Researcher: The target is an ACT domain-containing protein from Pseudomonadota: MTATLVVALEVARALHAGDPASQLLRTIRDAGAQLYPMPAFAPGEPGERTFLIEAPPGSEAALCAKLLRMRGVEACYVKPQDAPP

The starting design is a 92-residue minibinder: SEEERRRIYRMLAKELIEELKKLVKKLSKRPSKKKKAKTYERVIKSLEAYLKTGKMSKSVLRNMAVAAFDVARAAQAEAEGGEGEEEEEEEG

Co-folded model of the target and the binder:
Amino acid sequence: MTATLVVALEVARALHAGDPASQLLRTIRDAGAQLYPMPAFAPGEPGERTFLIEAPPGSEAALCAKLLRMRGVEACYVKPQDAPP
Amino acid sequence: SEEERRRIYRMLAKELIEELKKLVKKLSKRPSKKKKAKTYERVIKSLEAYLKTGKMSKSVLRNMAVAAFDVARAAQAEAEGGEGEEEEEEEG
Repeated sequence: MTATLVVALEVARALHAGDPASQLLRTIRDAGAQLYPMPAFAPGEPGERTFLIEAPPGSEAALCAKLLRMRGVEACYVKPQDAPP
Repeated sequence: SEEERRRIYRMLAKELIEELKKLVKKLSKRPSKKKKAKTYERVIKSLEAYLKTGKMSKSVLRNMAVAAFDVARAAQAEAEGGEGEEEEEEEG
């Protein structure tokens, strides 16, 4: 199960660079998650700002909620495994 | 590693197919969105072919990235629009 993260371009550039000052990157790593950038084949393609997060099972929603409060995070989506209660 | 990346992409492809089918059903109900729905149907078939053959290509990767972006943005807009008023939006 993965989460899909979409961020503003300047935030995406920090994530691509592995910037240790990136608060977003630190938050993801502190949660024990791994970040997988999506490919982009030209500037401005959606993949440039799109990332996959593989987090410990059951922690994806809490991580997404935390990331959505941070500057530059535009979306963080976790698939429901089944219908919401 | 490349094996780990392939596993993640297969998992993503399966998830995207399911989510795109939901979006297609939604979009097909609106005449102005039929073109977008057809685009997603083609992406679904591309991802299904990837899962069946195991062949990754630049086209499949781009489809995956665009689909992941669109699914996440649609879900986020739906969550934020829970109080929502629909505004007319134009895409350039």

Where do they meet?

Modeller: The binder's first and third helices lie against target strands bearing Thr4, Val6, Tyr36, Leu52 and Tyr77. They also reach the target's loop residues Met38, Pro39, Phe41 and Lys79, and its helical Pro46 and Arg49. Every structure and outcome here is computed, with no measured affinity behind it.

Researcher: Does the Glu15Leu+Phe69Val+Arg73Ser+Gln76Glu mutant bind more tightly than the starting design?

Modeller: No, predicted binding is much weaker, with no reliable pose. Binder Glu15 hydrogen-bonds to target Thr2, which leucine cannot do, and valine probably covers less of the target's Val6, Pro46 and Arg49 than Phe69 does. No single replacement can be blamed.

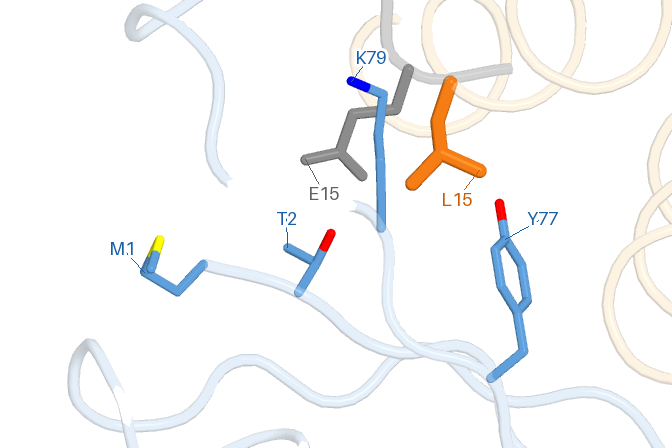
Glu15Leu near target Thr2 and Lys79, with the old side chain gray, the new one orange and target residues blue. Each close-up shows one of several predicted models, with close polar atoms joined by dashes; some don't hold up in repeat predictions, and the text doesn't count them.

Researcher: How is binding affected by Glu18Asp?

Modeller: Hardly at all, in the prediction. This first-helix position gains a salt bridge to target Lys79 where it had no steady contact, yet no benefit follows. The starting design remains the parent sequence, the best so far.

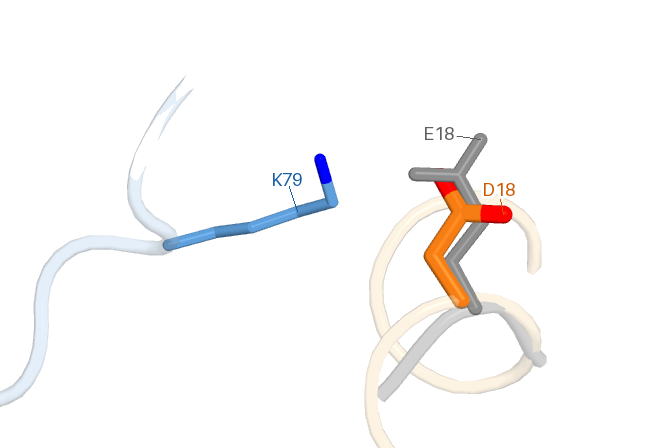
Glu18Asp beside target Lys79.

Researcher: Give a verdict on Ile8Leu+Glu15Gln+Arg62Gln: tighter, looser or the same?

Modeller: About the same, as modelled. The binder loses contact with target Glu54, its hydrogen bond to Thr2 and its salt bridge to Glu45, but still rests against Tyr36, Lys79 and Phe41. Those polar links appear dispensable here.

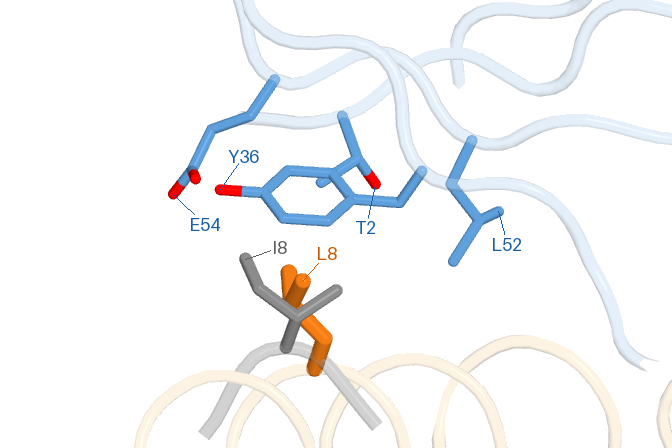
Ile8Leu with target Tyr36, Leu52 and Glu54.

Researcher: With Ala68Gln, would the complex be more or less stable?

Modeller: Less stable, by prediction. The third-helix alanine only grazes target Thr4 and Thr50. Glutamine presses against both and Met38, and hydrogen-bonds to the target's Phe51 backbone, but binder Leu12 loses target Leu52. The extra bulk may disturb neighbouring packing.

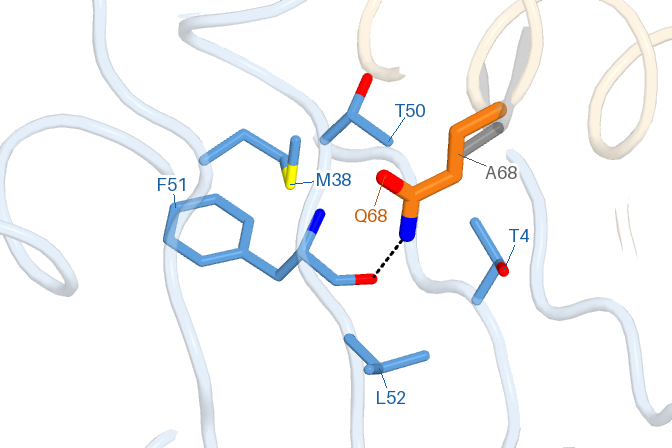
Ala68Gln among target Thr4, Met38, Thr50 and Phe51.

Researcher: Does Glu15Gln+Arg62Glu+Ala72Asp bind more tightly than the parent sequence?

Modeller: No, it is expected to bind far more weakly, and its placement is uncertain. Gln15 was tolerated in another combination, so suspicion falls on the new acids. Binder Glu62 could repel target Glu45, and Asp72 could bury a charge where alanine meets target Thr4.

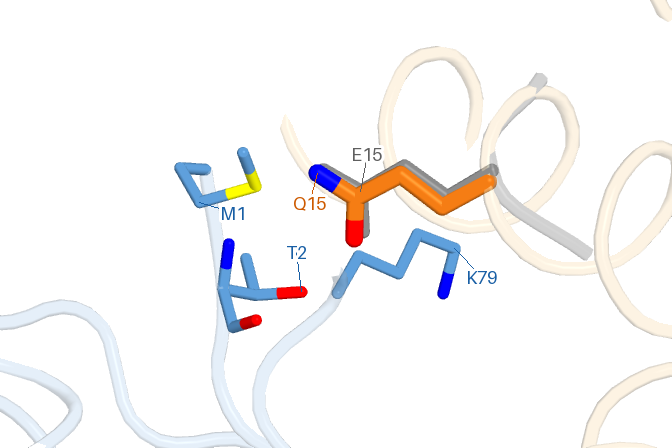
Glu15Gln near target Thr2 and Lys79, overlaid on the earlier design's pose.

Researcher: What does Tyr9Leu+Glu15Arg+Glu19Val+Lys58Ile do to binding?

Modeller: It sharply weakens predicted binding, leaving no dependable pose. Two binder acids beside target Lys79 disappear, one becoming a positive charge, and valine cannot keep Glu19's hydrogen bond to target Tyr77. The changes near the target's Met38 and Phe41 may also contribute.

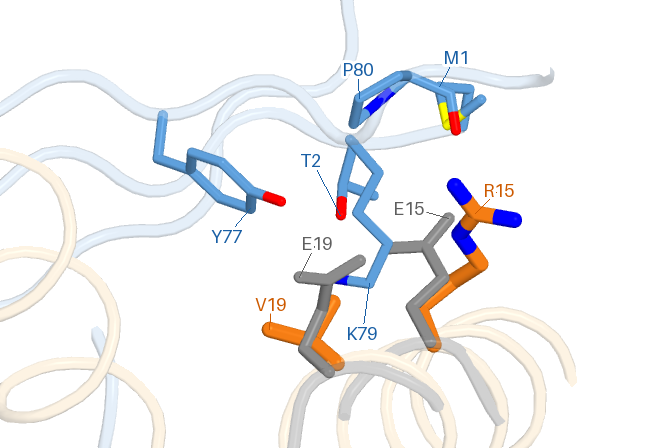
Glu15Arg and Glu19Val near target Tyr77 and Lys79, overlaid on the earlier design's pose.

Researcher: Is Glu91Ala tighter, looser or the same?

Modeller: The same, by prediction. This position near the binder's C-terminus makes no lasting target contact with either side chain.

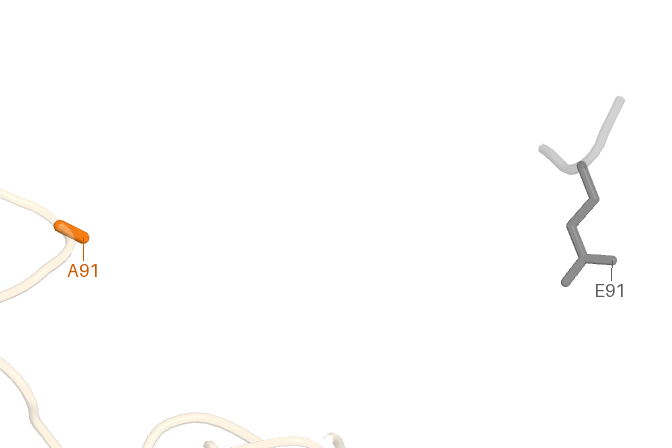
Glu91Ala, with the old binder overlaid on the new pose and no target residue close enough to draw.

Researcher: Would Glu19Ala+Met64Gln+Phe69Val+Val71Ile make the complex more or less stable?

Modeller: Much less stable, as computed, with no convincing arrangement. The parent sequence meets target Tyr77 through Glu19 and Val71, Met38 through Met64, and Val6 through Phe69. Losing a hydrogen bond and nonpolar surface together probably undermines several anchors.

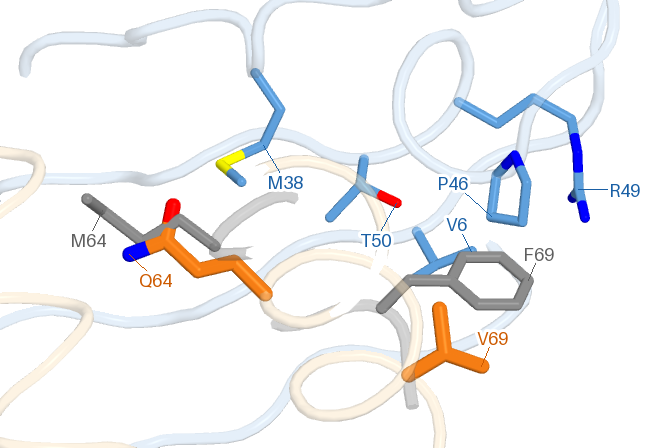
Phe69Val and Met64Gln with target Val6, Met38, Pro46 and Arg49.

Researcher: Is the Glu15Leu+Leu61Met+Ala68Arg mutant a tighter binder?

Modeller: No, the prediction is far weaker and the pose unresolved. Arginine may crowd binder position 68, as glutamine seemed to. However, Glu15's bond to target Thr2 also goes, and Leu61 changes beside target Pro39 and Phe41.

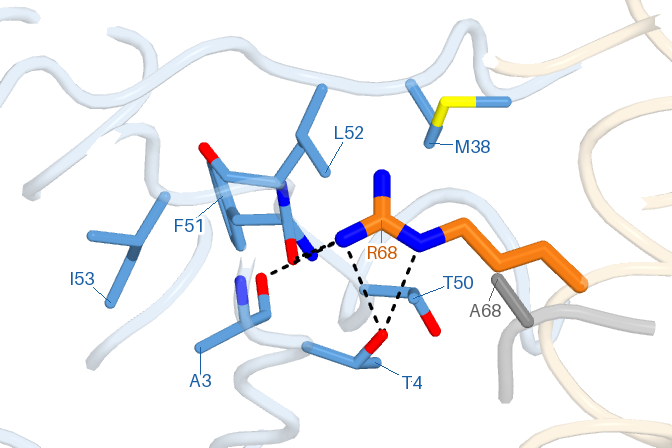
Ala68Arg near target Thr4, Met38 and Thr50.

Researcher: How does Tyr9Asn affect binding?

Modeller: Very negatively, in the model. Binder Tyr9 only brushes target Pro37, Met38 and Pro39, and asparagine makes no persistent contact. So little lost contact hardly explains the drop; perhaps the ring also supports the binder's fold.

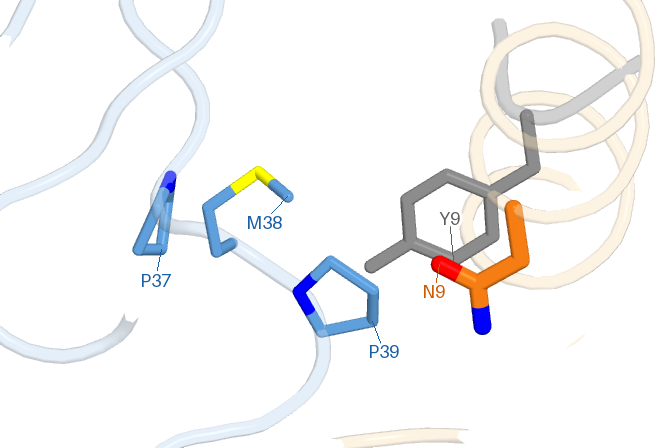
Tyr9Asn beside target Pro37, Met38 and Pro39.

Researcher: What is the verdict on Glu15Asp+Glu18Asp+Val66Trp+Glu91Ala?

Modeller: Tighter, by prediction, and this becomes the parent sequence. Binder Asp15 stays against target Lys79 but gives up Thr2, while Asp18 forms a salt bridge to that lysine. Trp66 touches target Pro46 more lightly than valine did, and Ala91 contacts nothing. Glu18Asp and Glu91Ala were each neutral alone, pointing to the other two replacements or the combination, though the contacts don't settle it.

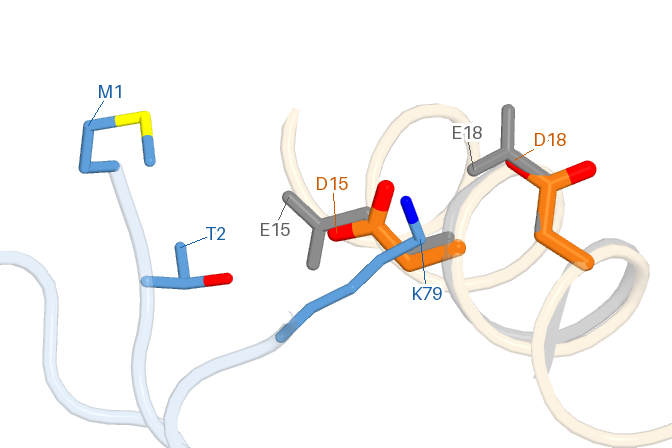
Glu15Asp and Glu18Asp near target Thr2 and Lys79.

Researcher: Would Asp15Ser+Glu19Lys+Gln76Leu leave the complex more or less stable?

Modeller: Far less stable in the prediction, which finds no trustworthy pose. Removing one acid beside target Lys79 and reversing another's charge plausibly turns attraction into repulsion. Binder Gln76, against target Ala75, changes too, so the cause isn't isolated.

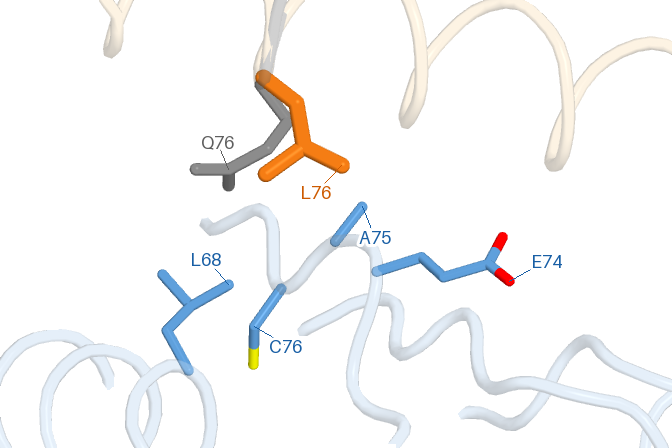
Gln76Leu near target Leu68 and Ala75, overlaid on the earlier design's pose.

Researcher: Does Ile8Val+Leu61Ile+Ala68Tyr+Phe69Arg bind more tightly?

Modeller: No, modelled binding is much weaker, without a settled orientation. Tyrosine adds bulk at binder position 68, and arginine puts positive charge where Phe69 meets target Val6 and Arg49. The other replacements may reshape packing against target Tyr36 and Phe41.

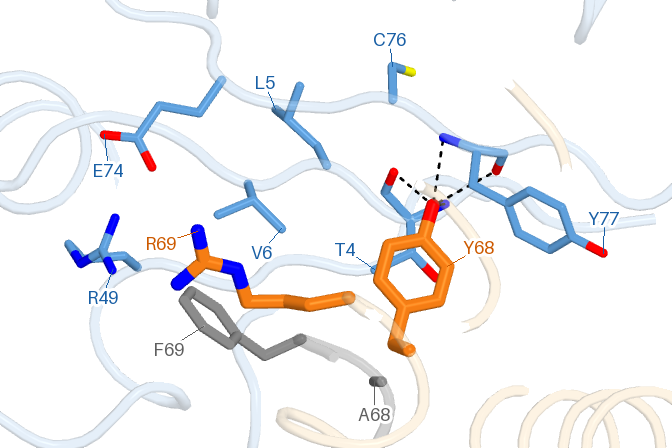
Phe69Arg and Ala68Tyr near target Thr4, Val6 and Arg49.

Researcher: How is binding affected by Glu19Asp?

Modeller: Positively, according to the prediction, so it joins the parent sequence. The shorter acid keeps its hydrogen bond to target Tyr77 and adds a salt bridge to Lys79. It apparently positions its carboxylate to serve both, even though binder Lys22 now lies near that lysine's like charge.

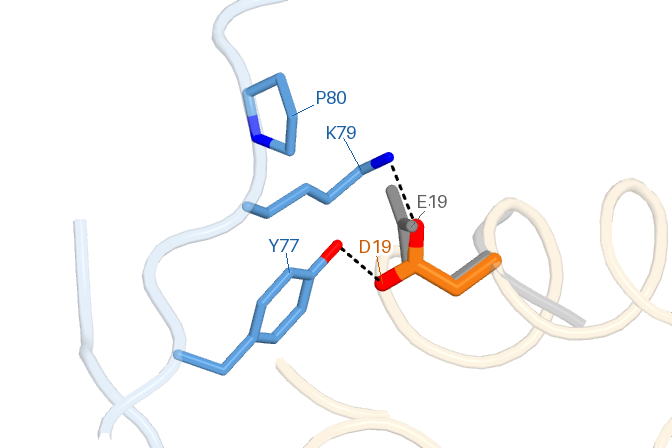
Glu19Asp with target Tyr77 and Lys79.

Researcher: Tighter, looser or the same for Ile8Val+Arg62His+Phe69Tyr+Ala72Ile?

Modeller: Much looser, as predicted, and no pose is credible. Isoleucine may not fit where binder Ala72 meets target Thr4. Histidine probably forfeits the salt bridge to target Glu45, and tyrosine brings a hydroxyl toward target Val6 and Pro46. Their shares can't be separated.

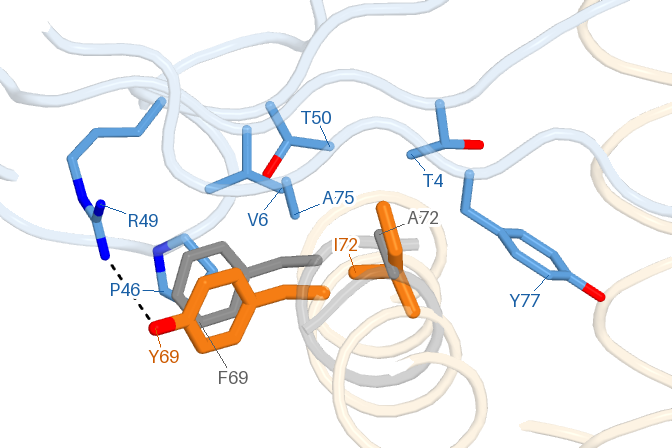
Phe69Tyr and Ala72Ile near target Thr4, Val6, Pro46 and Arg49.

Researcher: Would the complex be more or less stable with Leu12Ile+Asp15Gln+Lys58Tyr+Leu61Trp?

Modeller: Much less stable, as modelled. Both new rings still meet target Phe41, and binder Gln15 hydrogen-bonds to target Thr2. But Ile12 loses target Met38, Phe69 loses target Arg49, and an acid beside Lys79 is gone. The larger rings may shift how the binder sits.

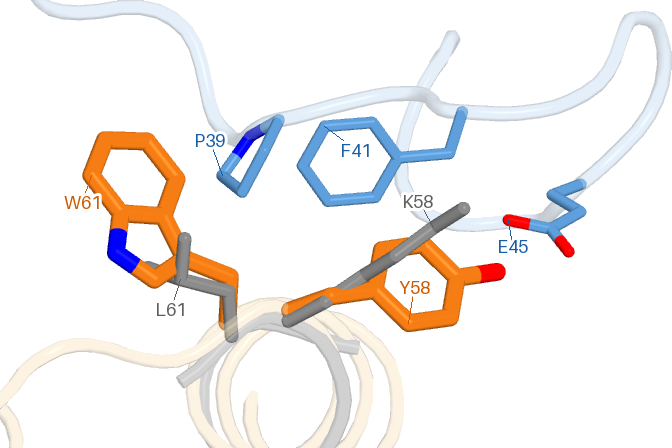
Leu61Trp and Lys58Tyr against target Pro39 and Phe41.

Researcher: Does Leu12Val+Phe69Tyr+Arg73Glu bind more tightly than the parent sequence?

Modeller: No, predicted binding is weaker. Binder Val12 keeps target Leu52 but loses Met38, as isoleucine did. Tyr69 gains a hydrogen bond to target Arg49, while position 73 trades a like-charge neighbour, Arg49, for another, target Glu74. Binder Gln76 also loses target Leu68. Reduced packing may outweigh the new bond.

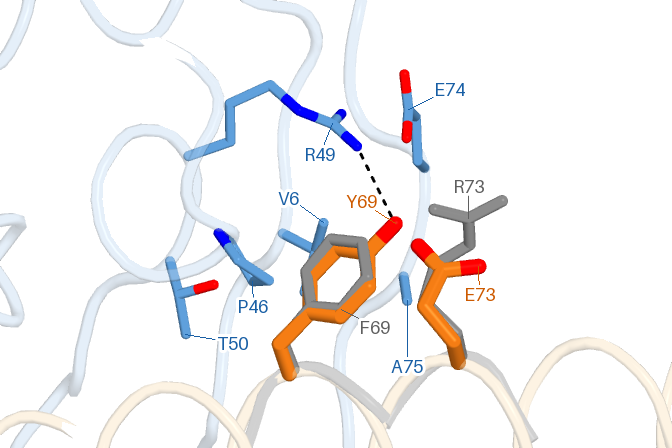
Phe69Tyr and Arg73Glu with target Val6, Arg49 and Glu74.

Researcher: What effect does Arg5Lys+Asp19Glu+Ala65Gly have on binding?

Modeller: A negative one, in the prediction. Binder position 5 stays clear of the target, but Glu19 loses the Lys79 salt bridge, and Gly65 only skims target Met38. Despite new contacts along the target's Pro37 to Pro39, binder Lys58, Leu61 and Arg62 all leave target Phe41. Glycine may loosen the third helix, on top of undoing the favorable Asp19.

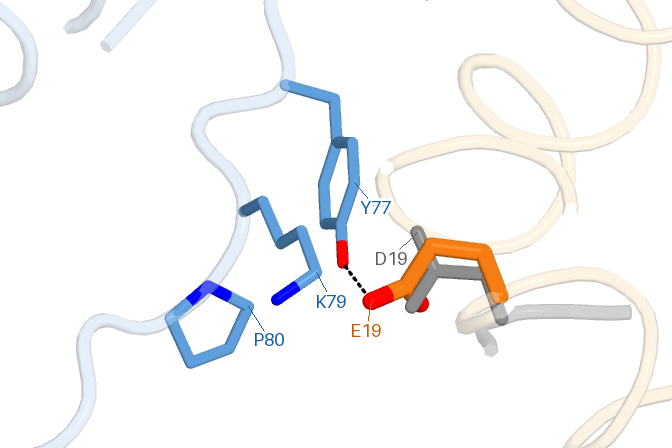
Asp19Glu beside target Tyr77 and Lys79.

Researcher: And the verdict on Glu4Thr+Ile8Leu+Lys26Arg?

Modeller: Tighter, as computed, and all three are kept. Binder Thr4 settles against target Tyr36, which glutamate only grazed. Leu8 maintains its contact with that ring, and Arg26 stays off the target. Better coverage of Tyr36 is a plausible reason, as is removing an acid that started out near target Glu54, but no replacement is isolated.

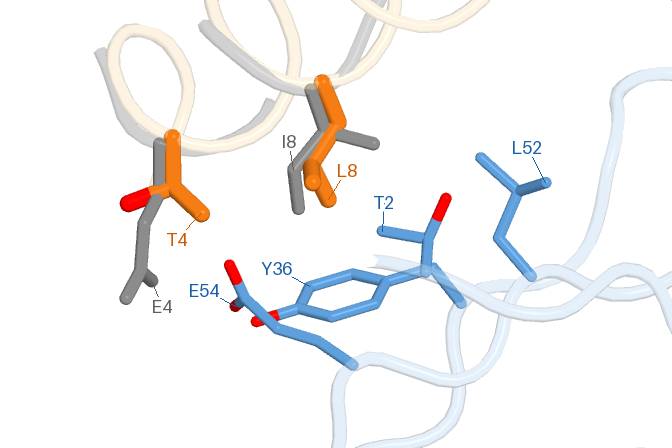
Ile8Leu and Glu4Thr near target Tyr36 and Glu54.

Researcher: Which design is best overall?

Modeller: That mutant, which has a confidently modelled interface and is predicted to bind far better than the start. It carries Glu4Thr+Ile8Leu+Glu15Asp+Glu18Asp+Glu19Asp+Lys26Arg+Val66Trp+Glu91Ala.

Its sequence is: SEETRRRLYRMLAKDLIDDLKKLVKRLSKRPSKKKKAKTYERVIKSLEAYLKTGKMSKSVLRNMAWAAFDVARAAQAEAEGGEGEEEEEEAG

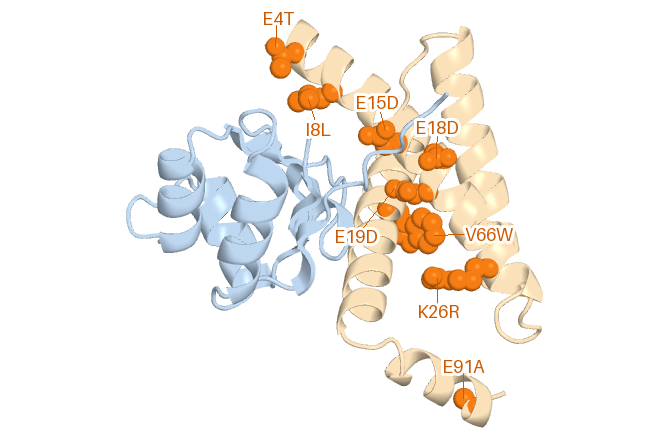
The final complex, with the target pale blue, the binder pale orange and side chains that differ from the start as orange spheres.

Researcher: What does this target want from a binder?

Modeller: On the first helix, the predictions favor short acids around target Lys79. The clearest case is Asp19, which also bonds to target Tyr77, with Asp15 and Asp18 alongside. They favor Thr4 and Leu8 as a pair against target Tyr36, Tyr9 by target Met38, and Leu12 spanning target Met38 and Leu52.

On the third helix, they favor keeping Leu61 against target Pro39 and Phe41, Met64 and Ala65 against Met38, and Phe69 over Val6, Pro46 and Arg49. Binder Val71 and Ala75 cover target Tyr77, and small side chains suit positions 68 and 72 beside target Thr4. Much of this rests on grouped replacements, though Tyr9 and Ala68 have individual support.

The predictions argue against positive charge at binder positions 15 and 19, bulk at 68, a small polar residue at 9, and replacing Phe69. An added hydrogen bond or salt bridge is not enough by itself, particularly when existing packing is lost.